A lysine on an exposed strand gives this binding site its character: a long, positively charged side chain with greasy and polar neighbors on either side. It belongs to pyrimidine/purine nucleoside phosphorylase, an enzyme that uses phosphate to split nucleosides into base and sugar phosphate. The binder is a nanobody, a single antibody domain that meets its target mainly through three loops, CDR1 to CDR3. Every complex described here was modeled, and every binding outcome was predicted from those models; nothing was measured.

Target sequence: MSQFENVTIIKKANVYYDGKVTSRSILFQDGSKKTLGILMPGQYDFGTDEKEIMEILDGELLVKLPGQEVWSEIKGGQSFEVPAKSRFQMDVKKISDYCCSYIQNS

Starting nanobody: EVQLVESGGGLVQPGGSLRLSCAASGYTDDIHEVGWYRQAPGKGREFVAAIYYEDVTNYADSVKGRFTISRDNSKNTVYLQMNSLRAEDTAVYYCAAKGRDRPGEKYWGQGTQVTVSS

The two are predicted to dock like this:
């Protein structure tokens, strides 16, 4: 999908790594949340509480997922999942545009 | 670092009300999201409500119209007013906060028990 309709956008950005990773929170009417953001080139370590689906809309990065010894290449148009309550690393090669979905399992 | 302490839980009858408090201390200037989550026995932790910048709020469908989240910045405290309580609201309620200094992760409180029982 190339657009979201009928959503609330929090104007103030979420800012990490001195501005190299940014996002804005998008709130859906059913209570779910996504973020839209930019990853500048660089190396990052992130934790998760919920399961996350990272969709890379444009860009290029390597990701090291929990339990894997090797890095996987992700380009624009691809996505990857990160388990809840885990950590993952990204080595961003080109400015990357992303959508993160937070998956709640009750 | 941020510390969160919940209070206000207890035993209440169906249809009753409780107000939970989440007091934050430490480096609270960088917090951009404070939420309430709950975990019933044998179930996963689920989202209840959150408050963001400029007091924008978000609620799970199961609590809309019954629960209200609010904030008193002068006390660094977030509240969850729970009205029309039902047995299925029985859970440990956790406060969580998200800030710039902990990419991707939340700070969690210890939880407060809410029991709705006849």

Residues are numbered sequentially along each chain as shown. The lysine is the target's K33. In the starting model, the binder's E33 (CDR1) formed a salt bridge with it, while the binder's K98 (CDR3) brought a like charge nearby. CDR2 lay over the target's I10, K12, L27 and G31, and CDR3 reached Y16, F46, G47, D49, E50 and R87. This nanobody was the first reference.

### G99W with P103I

Both substitutions fell in CDR3. G99 made only slight contact with the target's Y16. P103 rested against Y16, Y17 and F46, and its backbone hydrogen-bonded with that of G47. Predicted binding was essentially unchanged, and the reference stayed. I103 kept its predecessor's contacts, and W99 still only grazed Y16. One nonpolar side chain had replaced another at 103, which may be why little shifted.

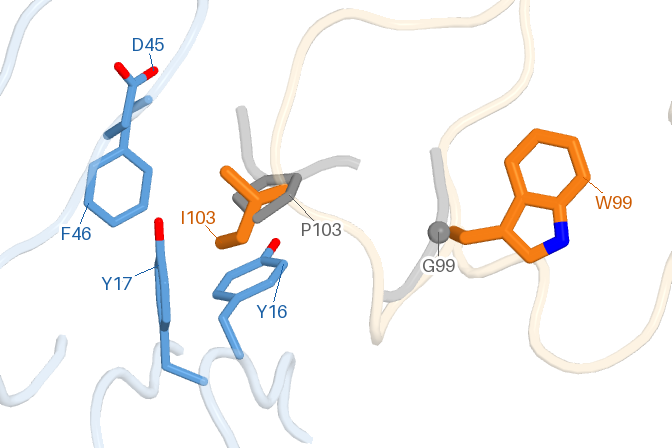
Close-up of G99W and P103I beside the target's Y16, Y17, D45 and F46, with old side chains gray, new ones orange and target residues blue. Here and below, any dashes link polar atoms that lie close in one sampled model; the text follows the consensus of the predictions, so the two can differ.

### Y52F with V56F

In CDR2, Y52 lay against I10 and L27 of the target, and V56 also touched I10. With phenylalanine at both positions, predicted binding was weaker, and the reference was kept. The model did not settle on a reliable placement, so no new contacts can be read. F52 lacked tyrosine's hydroxyl and F56 was much bulkier than valine; either could have mattered, and the pair does not separate them.

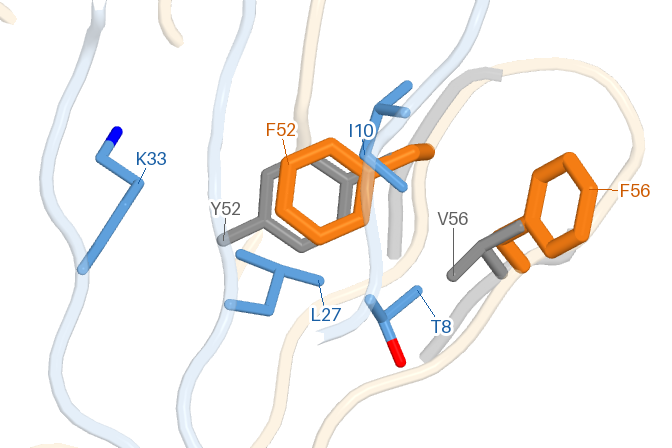
Close-up of Y52F and V56F with the target's T8, I10, L27 and K33.

### Y53D with Y59H

Y53 (CDR2) sat against the target's I10 and K12, while Y59, nearby, only brushed G31. This variant left predicted binding about level with the reference, which was retained. D53 gave up I10 but stayed against K12, and H59 still brushed G31. The attraction between an acid and a lysine may have offset the lost tyrosine surface.

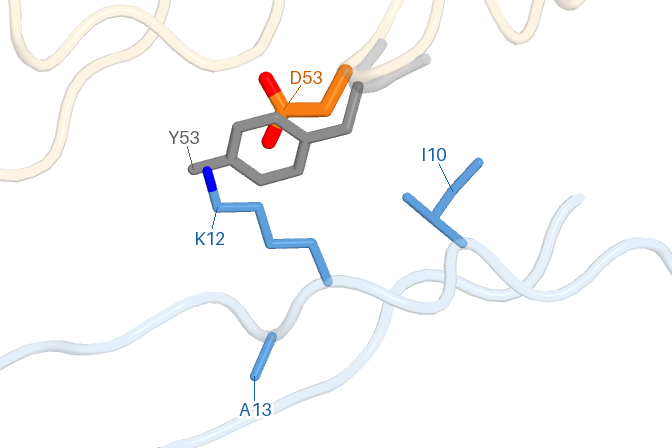
Close-up of Y53D with the target's I10, K12 and A13.

### K106Y

K106, late in CDR3, formed a salt bridge with the target's E50, rested on D49 and hydrogen-bonded to D49 through its own backbone. Replacing it with tyrosine made no real difference to predicted binding, so the reference did not change. Y106 lost the salt bridge but kept both interactions with D49. Those retained contacts probably made up for the missing charge pair.

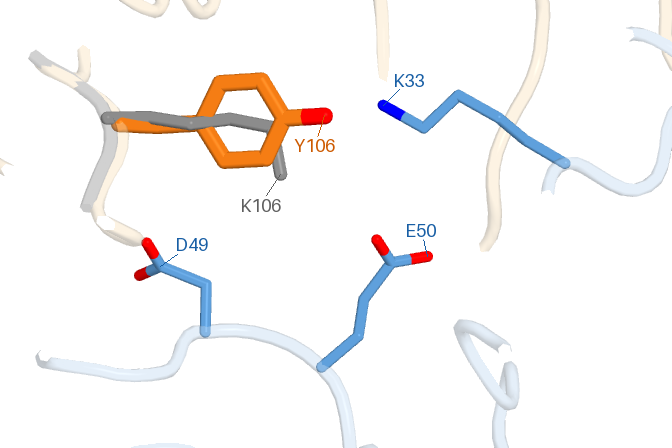
Close-up of K106Y with the target's K33, D49 and E50.

### N58Q with P103L

N58 (CDR2) touched L27 and G31, and its side chain hydrogen-bonded to the backbone of G31. P103 held its place by Y16, Y17 and F46. The double variant was predicted to bind less strongly than the reference, which stood. Its pose was too uncertain to show what replaced the old contacts. Q58 was longer than asparagine and may have disturbed the G31 bond, but L103 changed at the same time.

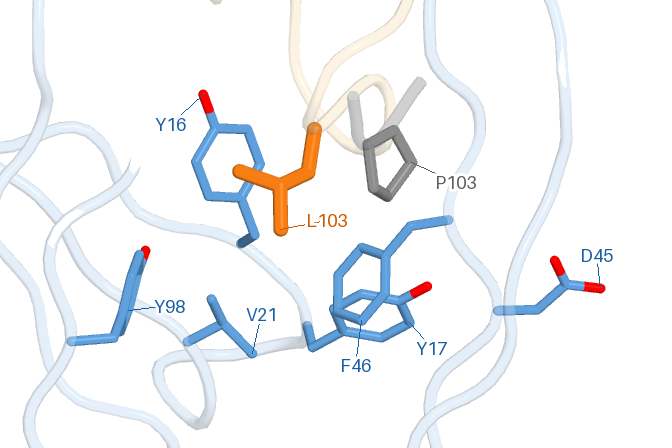
Close-up of P103L with the target's Y16, Y17, V21, D45, F46 and Y98.

### Y52V with G99A

Y52 again lost its tyrosine, this time to valine, while G99, at the edge of Y16, became alanine. Predicted binding was much weaker, and the reference remained in place. No dependable pose emerged. Valine is far smaller than tyrosine and probably could not cover I10 and L27 as well, though the contribution of A99 was not isolated.

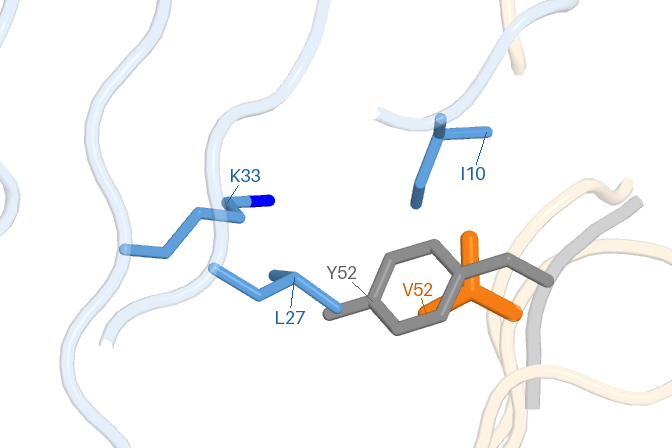
Close-up of Y52V with the target's I10, L27 and K33.

### R100Y with E105L

In CDR3, R100 lightly touched the target's V15 and Y16, while E105 sat against G47 and formed a salt bridge with R87. Against the reference, predicted binding fell sharply, and the variant was set aside. The model again lacked a trustworthy pose. Leucine cannot pair with R87's charge, a likely part of the loss, but the two substitutions were not tested apart.

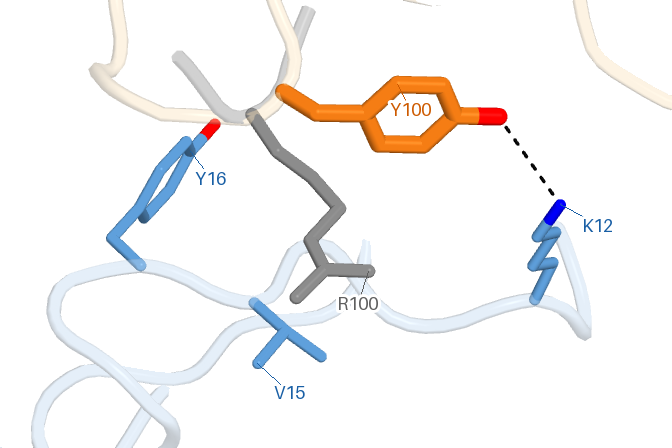
Close-up of R100Y with the target's K12, V15 and Y16.

### N58R with K106Y

N58 contacted L27 and G31 and hydrogen-bonded to the backbone of G31; K106 held D49 and paired with E50. Together, these substitutions gave stronger predicted binding, and the variant became the new reference. R58 kept its predecessor's interactions and extended to K33, despite the like charge. Y106 kept D49 and hydrogen-bonded to K33. Since K106Y alone had changed little, the gain points to R58 or to the pairing; arginine's greater length may have helped.

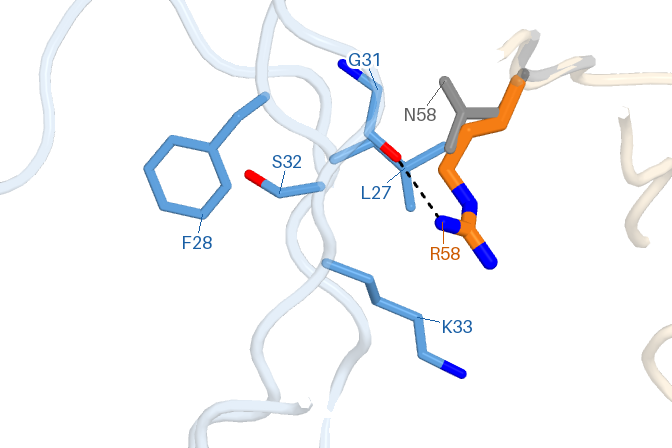
Close-up of N58R with the target's L27, F28, G31, S32 and K33.

### P103G with G104W

P103 still lay on Y16, Y17 and F46, while its neighbor G104 made only light contact with residues from Y16 to E52. Moving the bulk from one position to the next gave weaker predicted binding, and the reference was unchanged. W104 gained broad contact with Y16, F46, M54, F88 and Y98, but G103 merely skimmed Y16 and F46. Having no side chain, G103 could not replace proline's surface, which may have outweighed the tryptophan's gains.

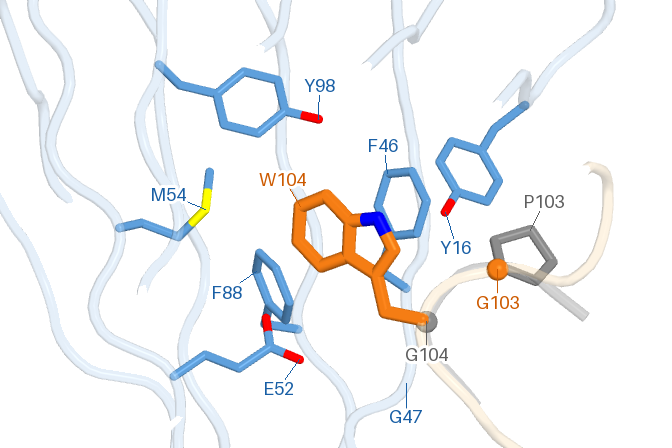
Close-up of P103G and G104W with the target's Y16, F46, G47, E52, M54, F88 and Y98.

### V56N with R58H

V56 rested on I10. R58 covered L27, G31 and K33 and hydrogen-bonded to the backbone of G31. With asparagine and histidine in their places, predicted binding was much weaker than the reference, which held. The complex could not be placed with confidence. Polar N56 was probably a poor match for nonpolar I10, although the shorter H58 may have contributed as much.

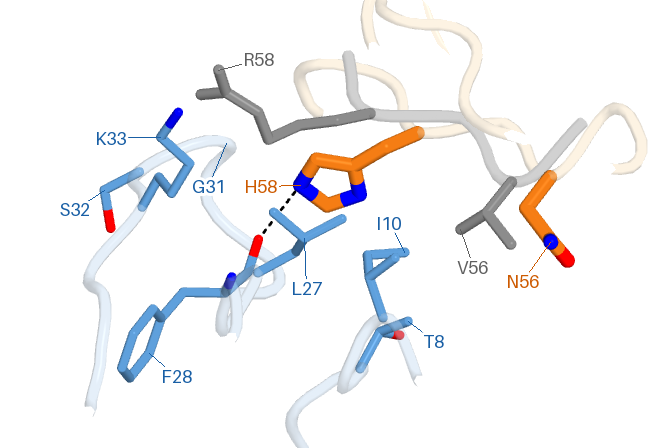
Close-up of V56N and R58H with the target's T8, I10, L27, F28, G31, S32 and K33.

### R100M with G104R

R100 lay against V15, and G104 made its usual light contacts. This CDR3 pair came out weaker in predicted binding, leaving the reference as it was. R104 formed a salt bridge with E52 and touched Y16 and F46, while M100 kept only slight contact with N14, V15 and Y16. P103 lost its backbone bond with G47. That loss may have offset the new charge pair, but the contacts do not settle the matter.

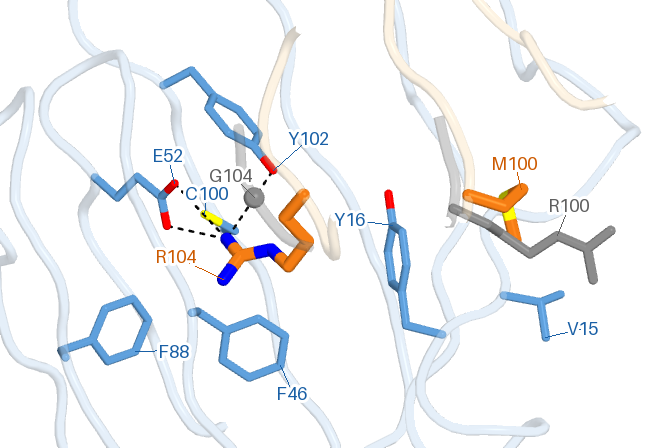
Close-up of R100M and G104R with the target's V15, Y16, F46, E52, F88, C100 and Y102.

### Y53K

In the current reference, Y53 sat against the target's K12. Lysine at this position, tested alone, gave weaker predicted binding, and the reference carried on. K53 had no lasting contact with the target. Two lysines repel each other, which probably explains why the new side chain did not stay beside K12.

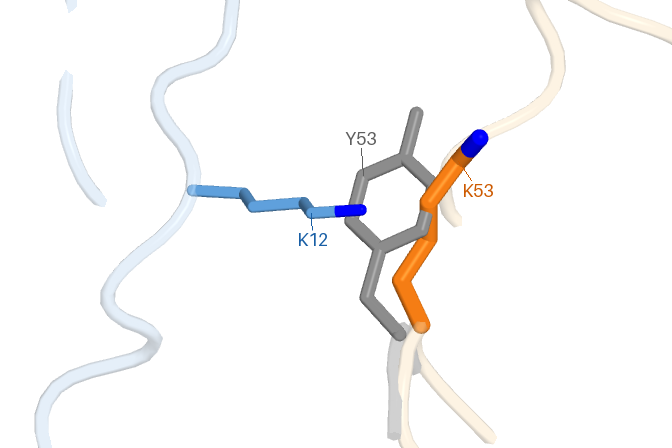
Close-up of Y53K with the target's K12.

### T57S

T57 (CDR2) made only faint contact with L27. Serine, which is threonine without its methyl group, was predicted to bind more weakly, and the reference was retained. S57 had no steady contact with the target. So small a change at the rim of the interface does not clearly account for the result.

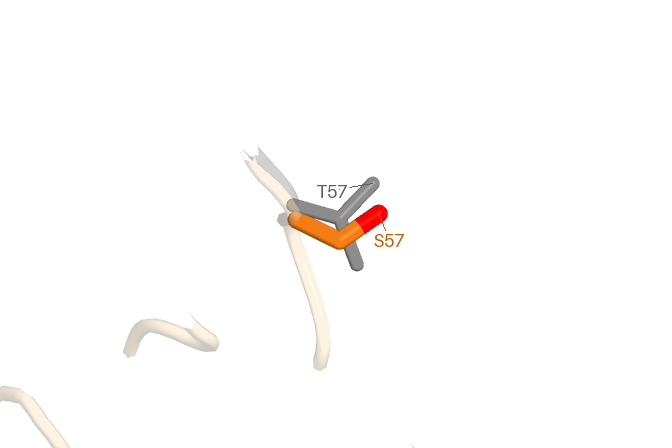
Close-up of T57S, with no target residue near enough to be drawn.

### H32N with V34T

Both substitutions lay in CDR1. H32 rested on the target's N14, whereas V34 had no steady contact with the target. Predicted binding was stronger, and this variant became the reference. Yet N32 touched N14 only lightly, and T34 still made no steady contact. The contacts therefore do not explain the gain, nor do they show which substitution brought it.

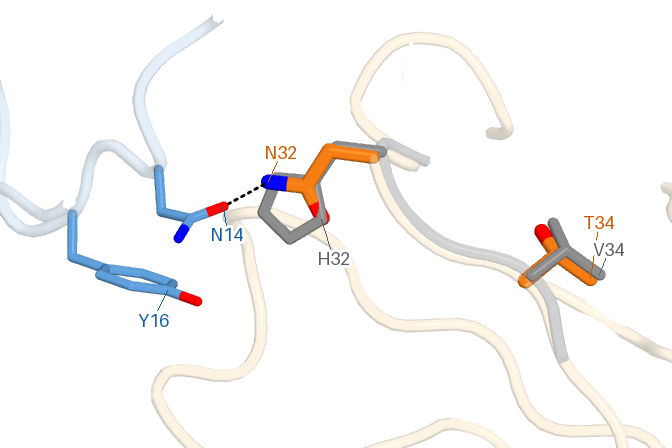
Close-up of H32N and V34T with the target's N14 and Y16.

### V56I with R100K

V56 touched I10, and R100 lay against V15. Two conservative substitutions left predicted binding roughly where it was, so the reference stayed. I56 kept its hold on I10, and K100 made light contact with V15 and Y16. Both replacements preserved the general character of the originals, nonpolar at 56 and positive at 100, which may be why they were tolerated.

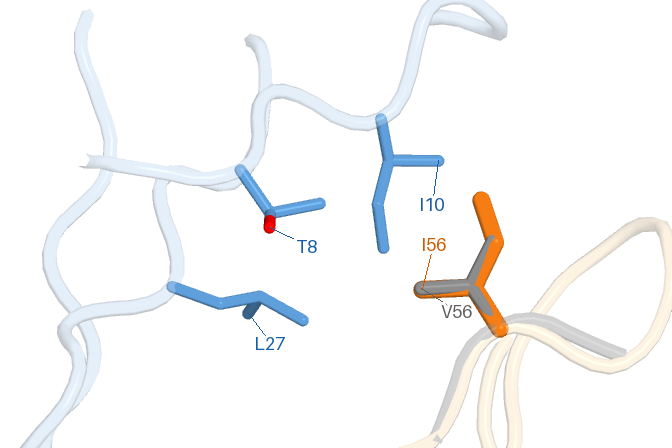
Close-up of V56I with the target's T8, I10 and L27.

### Y52L with Y59K

Y52 covered I10 and L27, and Y59 brushed G31. When they became leucine and lysine, predicted binding dropped a long way, and the reference was not replaced. No reliable pose was found. L52 was greasy but lacked an aromatic ring, a plausible weakness at this position; K59 may also have contributed.

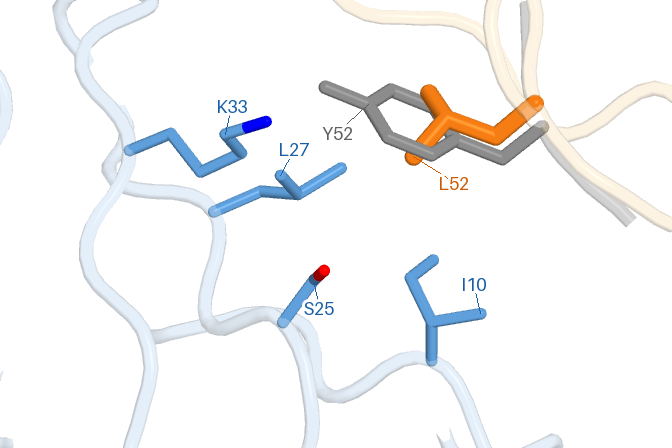
Close-up of Y52L with the target's I10, S25, L27 and K33.

### P103R

P103 rested on Y16, Y17 and F46 and shared a backbone bond with G47. Arginine, introduced alone, made predicted binding much stronger, and the variant became the reference. R103 formed a salt bridge with E52 and lay against Y16, F46 and F88. Nearby, R100 gained a side-chain hydrogen bond to the backbone of A13 and a backbone bond with V15, and G104 gained one with D49. The opposite charges of R103 and E52 probably drove much of the gain.

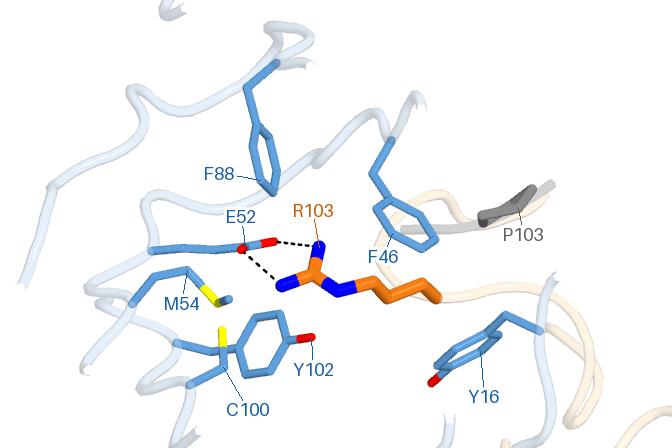
Close-up of P103R with the target's Y16, F46, E52, M54, F88, C100 and Y102.

### R100Y with E105L, on the newer reference

This pair was now tested beside R103. R100 touched K12 and bonded to A13 and V15; E105 rested on G47 and paired with R87. Predicted binding was again much weaker, and the reference kept its place. Y100 still bonded to the backbone of A13 and lay on N14, V15 and Y16, while L105 touched G47 and T48 but lost R87. R103 turned to Y17 and G47, giving up E52. The loss of two charge pairs is a likely cause, though the substitutions remained unseparated.

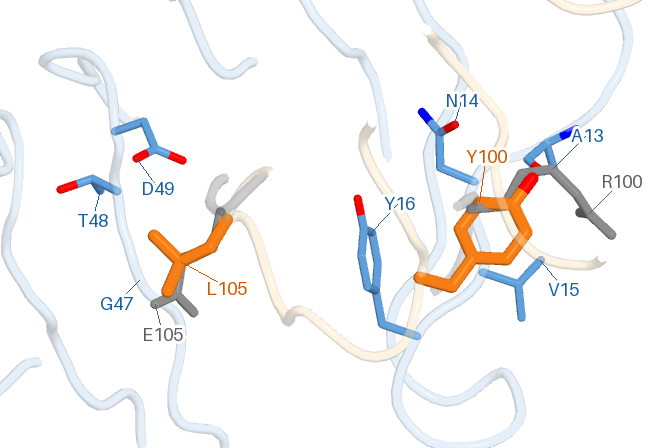
Close-up of R100Y and E105L with the target's A13, N14, V15, Y16, G47, T48 and D49, the old binder laid onto the new pose.

### The final design and what the site wants

The best design was the P103R variant, which also carried H32N, V34T, N58R and K106Y. Its predicted binding was much stronger than that of the starting nanobody.

Final nanobody: EVQLVESGGGLVQPGGSLRLSCAASGYTDDINETGWYRQAPGKGREFVAAIYYEDVTRYADSVKGRFTISRDNSKNTVYLQMNSLRAEDTAVYYCAAKGRDRRGEYYWGQGTQVTVSS

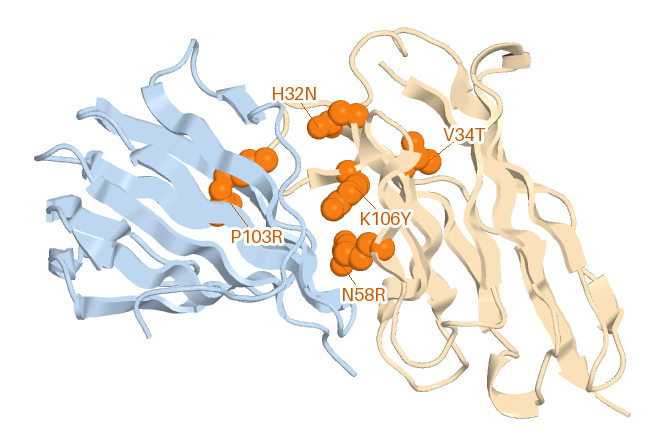
The whole final complex, target pale blue and binder pale orange, with side chains that differ from the start shown as orange spheres.

The predictions favor a binder that matches the target's scattered charges while covering the nonpolar surface between them. Position 103 gave the clearest lesson: arginine, reaching E52 among Y16, F46 and F88, far outdid proline, while isoleucine, leucine and glycine brought no gain in their pairs. An arginine one position later also reached E52 without improving the prediction, so placement appeared to matter as well as charge.

In CDR2, the predictions favor tyrosine at 52, over I10 and L27; phenylalanine, valine and leucine all accompanied losses, though always with a second substitution. Position 56 is best kept nonpolar and modest in size, since isoleucine was tolerated, whereas phenylalanine and asparagine appeared in weaker pairs. At 58, arginine looked best, spanning L27, G31 and K33. Beside K12, position 53 accepted tyrosine or aspartate but not lysine.

In CDR3, E105 is worth keeping opposite R87, and a positive side chain at 100 seems the safer choice; the evidence on both comes from paired substitutions. Tyrosine suited 106, by D49 and K33. In CDR1, E33 kept its salt bridge with K33, while the benefit of N32 and T34 remains unexplained. Above all, the predictions advise against giving up charge pairs for greasy contact, shrinking the side chain over I10 and L27, or setting a lysine against K12.